Fitting a nanobody to a Paenibacillus larvae metalloendopeptidase

The surface this nanobody covers is a patch of helices, rich in aliphatic and aromatic side chains, with a more polar tail running alongside. It belongs to an anthrax toxin lethal factor-related metalloendopeptidase from Paenibacillus larvae, and the sequence here may be just one domain. All structures and effects below come from computer prediction and may not reflect real binding.

The target: MKLYTLFHEFGHTVDHLLFDNISLEEEFSEIYEEEKDKITIEDYIKIDSEEFFAGIFGYLYSPYPQIREQIQREAPKTCEFIKNLVENYQPDESTEAA

The starting nanobody, 125 residues long: QVQLVESGGGVVQPGRSLRLSCAASGSIFFDVLMGWYRQAPGKQRELVASILEIIDKINYADSVKGRFTISRDNSKNTMYLQMNSLKPEDTAVYYCYALVILIGGDGSFDSGNYWGQGTQVTVSS

Computed backbone of the complex, before any changes:
């Protein structure tokens, strides 16, 4: 079963441009190290924290309910981290951030 | 390449309404975040309203809550800002903004930030 490539790239855009490379921050890196070996859905996204964020994001917001349920079961902390980011997103009040 | 074109600005009296439109065109893209910003003379550009597409989360600046409404018509690839009860403090150039995913000619994906040219809104007696 393959993640739709668009959803994965959506995850990278969210990570890098909305949240300023949050997948590289210590909090997420610790979650990545804890959960990277618990997922069964795809091996490629285990290679680093950036790919893990993007891949899990793509599965979490996938149109396929069974995939969403599987990834939340396998990587619950990563999924909660991503959901909290997205649900609490506050755009920058000024445009000085690029 | 994406192009954003604003329309609907003008000169109005305090208490009146305006509706701004932002039409998007160009390369094939998917929205991540869309929004309206404004810049008054001598001030920094500031957020007015935004939509985070993945969860349809709408945010407003405190100064416009209850008066302005952001909305979107996906069939027309157009975003709107309904501005009611306009005040002199709302006088500014209003810009639409989009953060998008682009599909390259080789099938690759990239991200892009795009701004419109701006439309002037003037609220004056």
């Amino acid at each position: 079963m393959k993640l739709y490539t668009l959803f994965h790239e959506f995850g990278h855009t969210v990570d890098h441009l909305l949240f300023d490379n949050i997948s590289l921050e210590e909090e997420f890196s610790e979650i990545y190290e804890e959960e990277k070996d618990k997922i069964t859905i795809e091996d490629y996204i285990k290679i680093d924290s950036e790919e893990f964020f993007a891949g899990i994001f793509g599965y979490l917001y996938s149109p396929y309910p069974q995939i969403r349920e599987q990834i939340q079961r396998e990587a619950p902390k990563t999924c909660e981290f991503i959901k909290n980011l997205v649900e609490n997103y506050q755009p920058d009040e000024s445009t000085e951030a690029a | 390449q994406v192009q954003l074109v604003e329309s609907g600005g003008g000169v109005v009296q305090p208490g009146r309404s305006l509706r701004l439109s932002c039409a998007a065109s160009g390369s094939i893209f998917f929205d991540v975040l869309m929004g309206w910003y404004r810049q008054a003379p001598g001030k920094q550009r500031e957020l007015v309203a935004s939509i985070l597409e993945i969860i349809d989360k709408i945010n407003y600046a405190d100064s416009v809550k209850g008066r302005f409404t952001i909305s979107r018509d996906n069939s027309k690839n157009t975003m709107y800002l309904q501005m009611n009860s306009l005040k002199p403090e709302d006088t500014a150039v209003y810009y639409c903004y989009a953060l998008v995913i682009l599909i390259g000619g080789d099938g690759s994906f990239d991200s892009g930030n795009y701004w419109g040219q701006g439309t002037q809104v003037t609220v004056s007696s």

Numbering runs sequentially along each chain, with no antibody scheme. Every mutation is on the nanobody, and each design is built from and compared with the current lead, initially the starting sequence.

Does L33E/F109P bind better or worse than the starting nanobody? Worse, by prediction. In CDR1, Leu33 rests against target Leu18 and Tyr89, while Phe109 in CDR3 covers target Thr5, Leu6 and Glu9. With both changed, the binder has no reliable placement. Burying a charge or constraining the loop with proline could each be responsible.

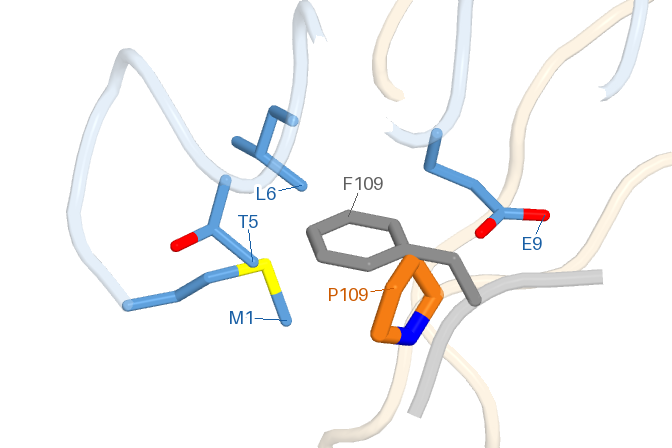
F109P near target Met1, Thr5, Leu6 and Glu9, with the old side chain gray, the new one orange and target residues blue. Only one of the repeated predictions is pictured each time, with dashes for its possible hydrogen bonds; a bond that most other predictions lack is treated as absent in the text.

Is V32D/L99T/I101T/S111R stronger or weaker? Weaker is the prediction. Val32 in CDR1 and Leu99 and Ile101 in CDR3 together cover target Phe10, Thr13, Leu17 and Leu18, and Ser111 hydrogen-bonds to that same Thr13. The mutant's position is uncertain. Making so much of a greasy face polar is a plausible cause, though no single mutation can be blamed.

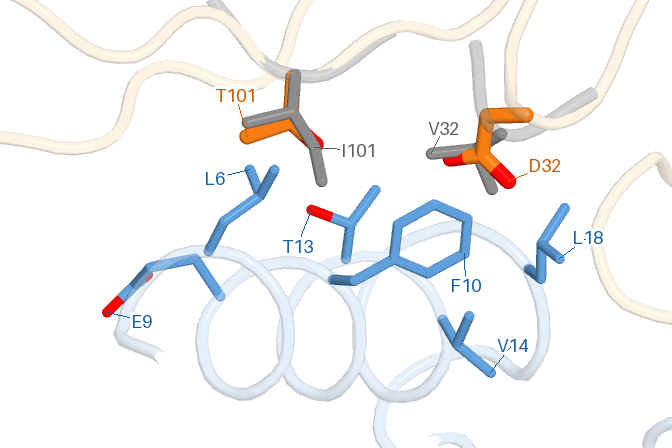
V32D and I101T overlaid on the earlier pose, near target Phe10, Thr13 and Val14.

What's the verdict on I55F? Unfavorable, with weaker binding expected. Ile55 in CDR2 lies against target Val86 and Glu87, and phenylalanine leaves no dependable binding arrangement. Both side chains are hydrophobic, so the broad, rigid ring may simply be the wrong shape.

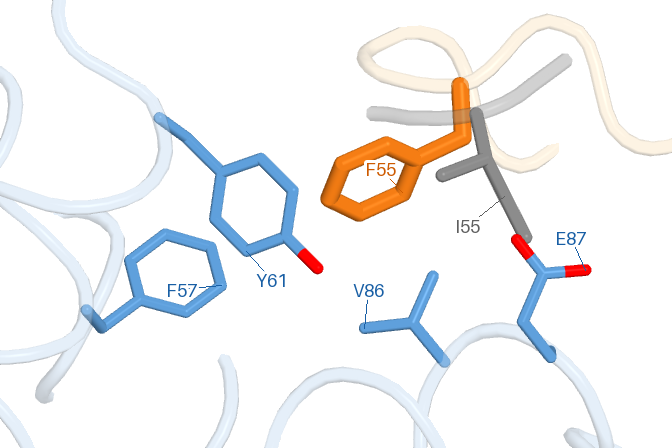
I55F with target Phe57, Tyr61, Val86 and Glu87.

Does L99I/I101V improve on the current lead? Yes, predicted binding improves, and the pair is carried forward. Ile99 keeps target Leu17 and Leu18 but gives up Thr13, while Val101 extends its contacts from target Phe10 to Glu9 and Thr13. Elsewhere, binder Phe29 reaches target Leu6, and binder Tyr37 and Lys57 gain hydrogen bonds to the backbone of target Asp92 and Tyr89, respectively. The two mutations may together let the whole nanobody seat better.

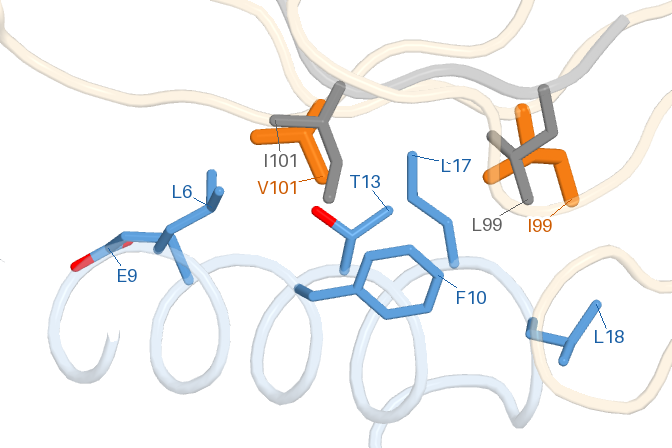
L99I and I101V with target Glu9, Phe10, Thr13, Leu17 and Leu18.

Stronger or weaker for V32Q/L33V? Weaker, as modelled. Both CDR1 positions keep their partners, and Gln32 even adds a hydrogen bond to the backbone of target Phe10. However, binder Phe29 leaves target Leu6, and binder Ile54 loses target Phe10 and Phe57. The new bond apparently does not repay the hydrophobic packing lost nearby.

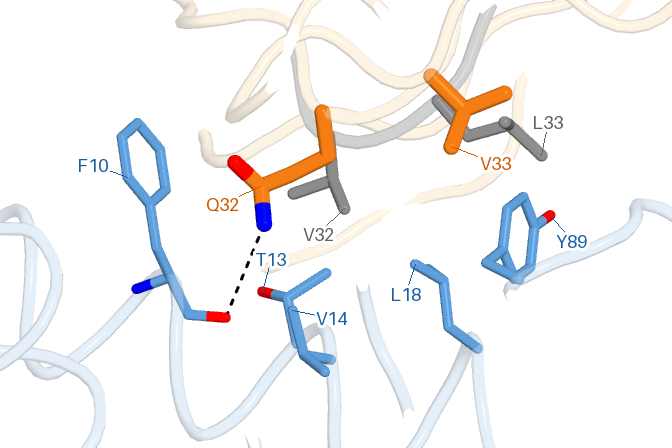
V32Q and L33V with target Phe10, Thr13, Leu18 and Tyr89.

Where does K57A/D110N land? It is strongly unfavorable, with much weaker predicted binding and no settled pose. Lys57 in CDR2 hydrogen-bonds to the backbone of target Glu87 and Tyr89, which alanine's methyl group cannot do. Asp110 in CDR3 only grazes target Thr13, so losing the lysine is the likelier explanation, although the two are not separated.

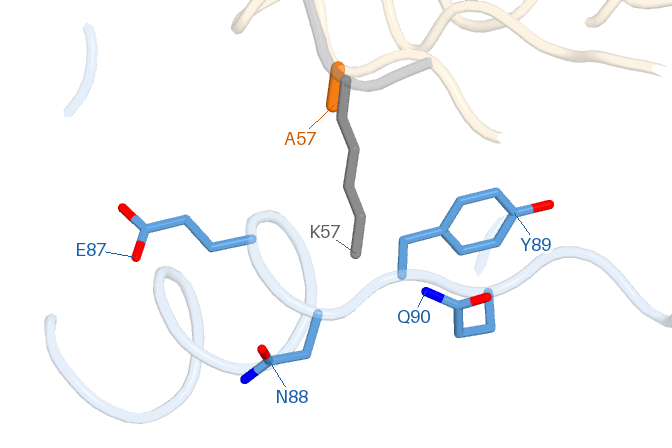
K57A beside target Glu87, Asn88, Tyr89 and Gln90.

Is N113R better or worse than the current lead? Better in the prediction, and it becomes the lead. Asn113 in CDR3 hardly reaches target Leu17. Arginine lies against that leucine, hydrogen-bonds to its backbone and forms a salt bridge with target Asp20. A long chain with a positive tip suits a spot where a hydrophobic helix ends beside an acid. Framework Gln44 also gains a hydrogen bond to target Glu96.

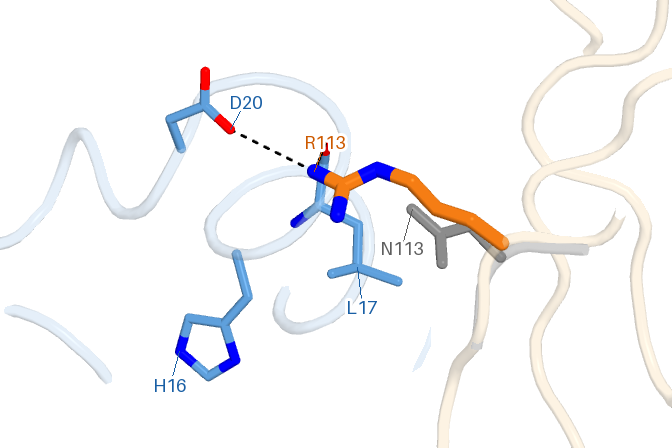
N113R with target His16, Leu17 and Asp20.

Does L52V come out stronger or weaker? Much weaker, by prediction. Leu52 in CDR2 spans target Val86 and Tyr89, but the shorter valine reaches only the tyrosine. Binder Lys57 and Gln44 also lose their hydrogen bonds to target Tyr89 and Glu96. Binder Ile55 picks up target Tyr61, yet leucine's extra reach seems to matter more.

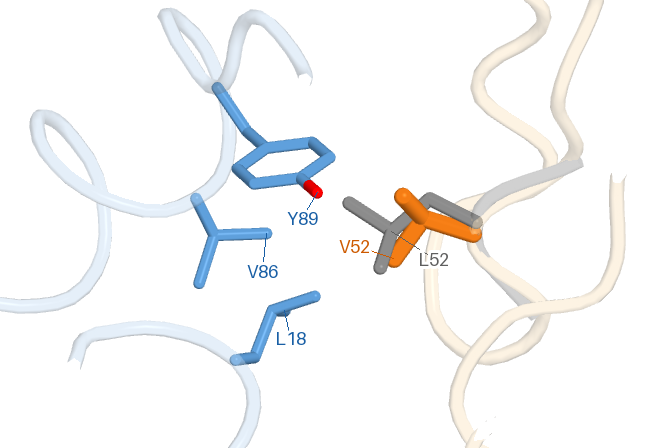
L52V with target Leu18, Val86 and Tyr89.

What's the call on R113D? Unfavorable, as computed binding weakens. Aspartate only brushes target Leu17, giving up both the backbone hydrogen bond and the salt bridge to target Asp20. With asparagine also trailing arginine, this position appears to reward length and positive charge.

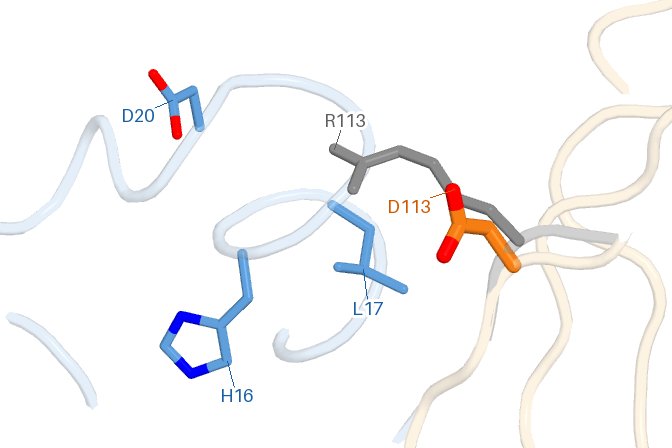
R113D with target His16, Leu17 and Asp20.

Does V101Q bind better or worse? Neither: predicted binding is about the same, and valine stays. Glutamine trades packing on target Phe10 for contact with Glu9 and a hydrogen bond to Thr13. Binder Ser111 loses its own bond to that threonine, so the exchanges may roughly cancel.

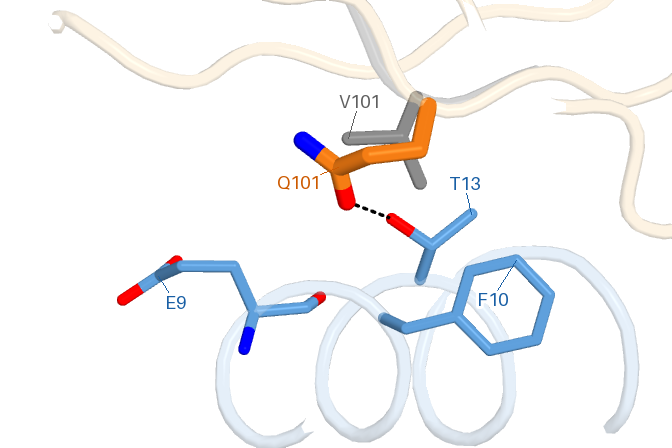
V101Q with target Glu9, Phe10 and Thr13.

Is I55V/S111L stronger or weaker? Far weaker in the prediction, with no trustworthy placement. Valine shortens the side chain resting on target Val86 and Glu87, and leucine removes the hydroxyl with which Ser111 bonds to target Thr13. This design alone cannot tell us which matters more.

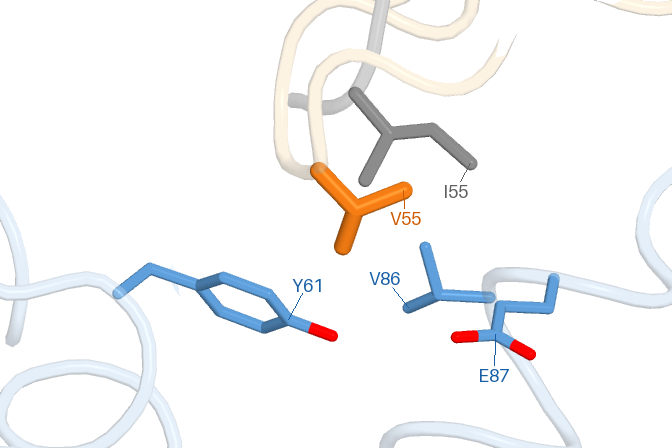
I55V with target Tyr61, Val86 and Glu87.

How does I54T/N59T/I99A/R113F fare? Very unfavorably, with much weaker binding expected and an unresolved pose. In CDR2, Ile54 sits among target Phe10, Phe57 and Tyr61, and Asn59 touches target Pro91. In CDR3, Ile99 covers target Leu17 and Leu18, and Arg113 pairs with target Asp20. Shrinking two hydrophobic side chains while removing a salt bridge probably costs too much at once.

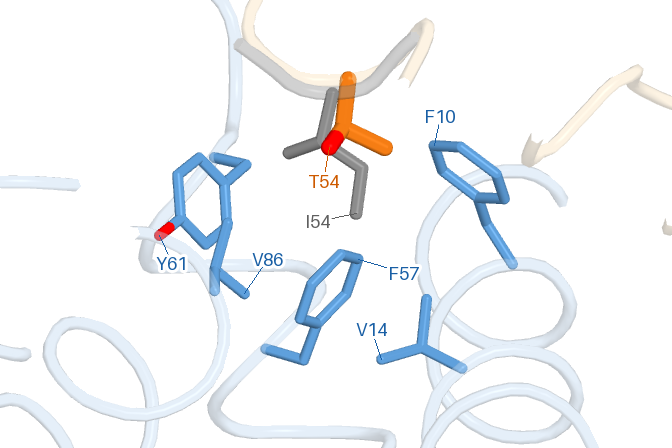
I54T overlaid on the earlier pose, with target Phe10, Val14, Phe57, Tyr61 and Val86.

Does S111L/R113N do better or worse than the current lead? Far worse: predicted binding drops and the pose becomes unreliable. Restoring Asn113 forfeits the salt bridge to target Asp20, but the earlier lead with Asn113 had a well-defined pose and differs from this design only at position 111. That points to Leu111, perhaps because it cannot hydrogen-bond to target Thr13.

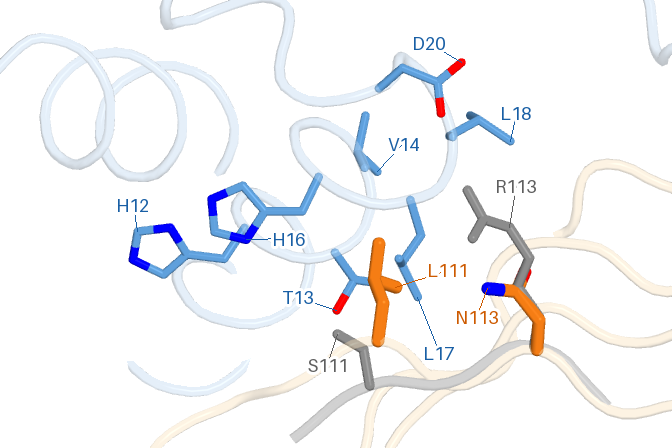
S111L and R113N overlaid on the earlier pose, near target Thr13, His16, Leu17 and Asp20.

Stronger or weaker with I55E? Much weaker, as computed. Glutamate still touches target Val86, but it puts a negative charge close to target Glu87, where isoleucine simply packed. Repulsion is the likely cause. Together with I55F, this suggests that position 55 is particular about both charge and shape.

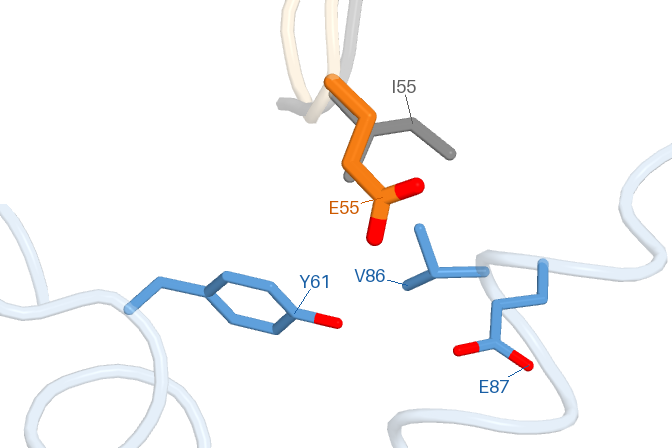
I55E with target Tyr61, Val86 and Glu87.

What's the verdict on F29Y/I54P? Strongly unfavorable, with a large predicted loss. Tyr29 in CDR1 keeps the phenylalanine's contacts with target Met1 and Leu6. Pro54 retains target Phe10 and Phe57 but loses Tyr61, and framework Gln44 and Arg45 let go of target Glu96 and Thr95. Proline may reshape CDR2 and shift the binder, though it is not tested alone.

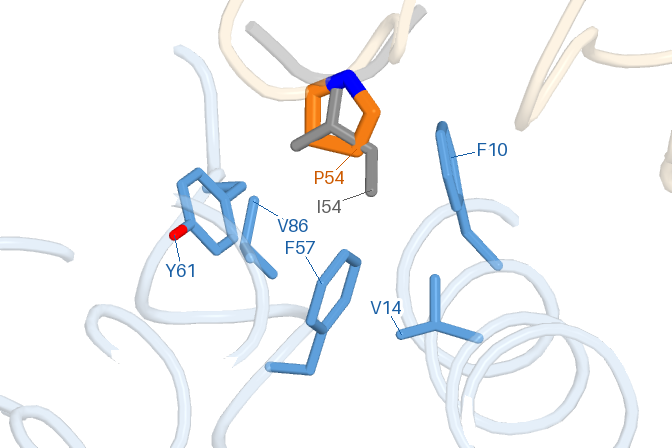
I54P with target Phe10, Val14, Phe57, Tyr61 and Val86.

Is F30E better or worse? Neither, since modelled binding hardly changes, and the current lead stands. Phe30 in CDR1 lies on target Leu6, whereas glutamate leans on target Phe10. Several other contacts slip, including binder Phe109 with target Leu6. The position seems tolerant, perhaps because a charged tip can stay in water here.

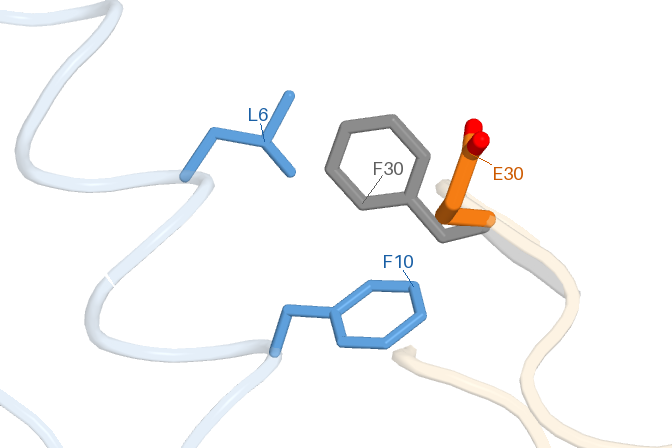
F30E with target Leu6 and Phe10.

Does V100A make binding stronger or weaker? Stronger, in the prediction, and alanine is carried forward. Either residue at this CDR3 position only skims target Thr13, while binder Phe29 loses target Leu6 and binder Ile54 loses target Phe10. The contacts do not explain the gain, which could come from how the loop itself folds.

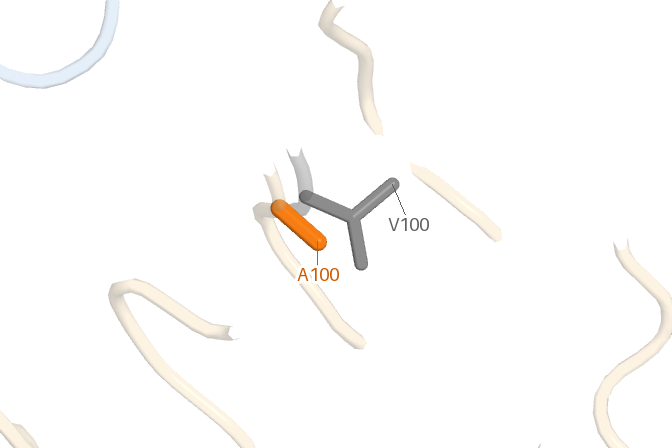
V100A, with no target residue close enough to be drawn.

What's the call on F30Y/E53S/F109I/S111E? Favorable, with stronger predicted binding, and it becomes the lead. Glu111 keeps serine's hydrogen bond to target Thr13, adds one to His16 and packs against His16 and Leu17. Tyr30 preserves contact with target Leu6 and Phe10, and position 53 in CDR2 has no consistent partner before or after. Ile109 holds target Met1 and Glu9 but releases Thr5 and Leu6, while binder Val32 gains target Val14. The glutamate is an appealing explanation, but the credit belongs to the group.

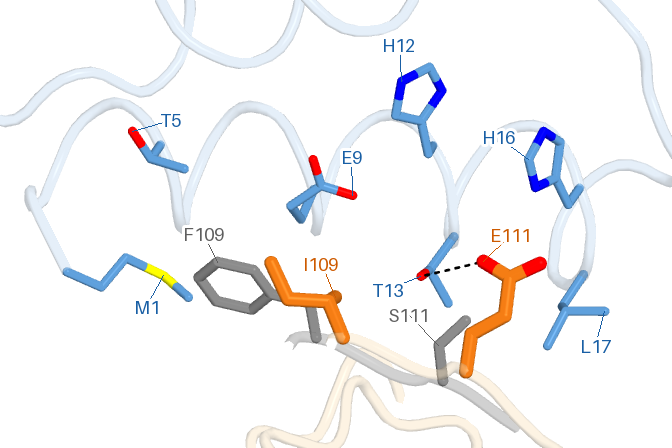
S111E and F109I with target Met1, Glu9, Thr13, His16 and Leu17.

That design is the best overall. It carries F30Y/E53S/L99I/V100A/I101V/F109I/S111E/N113R, has a confidently modelled interface and is predicted to bind far better than the starting nanobody.

Its sequence: QVQLVESGGGVVQPGRSLRLSCAASGSIFYDVLMGWYRQAPGKQRELVASILSIIDKINYADSVKGRFTISRDNSKNTMYLQMNSLKPEDTAVYYCYAIAVLIGGDGSIDEGRYWGQGTQVTVSS

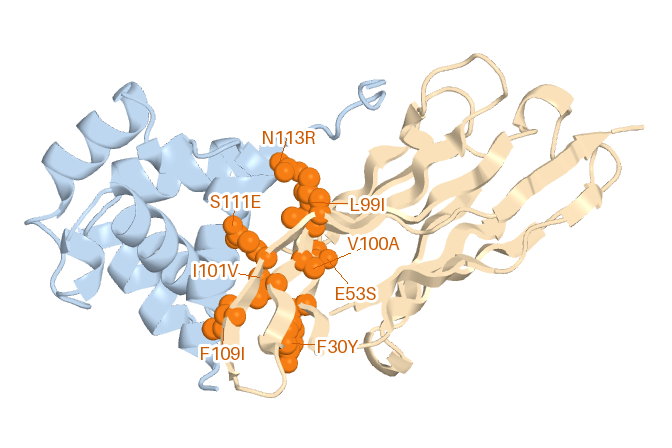
The whole final complex, with the target pale blue, the binder pale orange and side chains that differ from the start as orange spheres.

So what does this target want? The predictions favor a hydrophobic center of well-fitted aliphatic side chains. Binder Val32, Ile99 and Val101 cover the helix running from target Phe10 to Leu18, while binder Leu33, Leu52, Ile54 and Ile55 cover target Phe57, Tyr61, Val86 and Tyr89. The clearest preferences are leucine's reach at 52 and isoleucine at 55.

Around that center, they favor polar groups with specific partners: binder Lys57 for the backbone of target Glu87 and Tyr89, a hydrogen-bonding side chain at 111 for target Thr13 and ideally His16, and arginine at 113 for target Leu17 and Asp20. The framework takes part too, with Tyr37, Arg45, Leu47 and Trp115 holding the target's tail from Pro91 to Thr95. Alanine is preferred over valine at 100, and positions 30 and 101 can accept some polarity.

The predictions argue against shortening binder Leu52, putting a ring or an acid at 55, leucine at 111 and aspartate at 113. Prolines at 54 and 109, loss of Lys57 and several polar substitutions across the hydrophobic center also look risky, though that evidence comes only from combined mutations.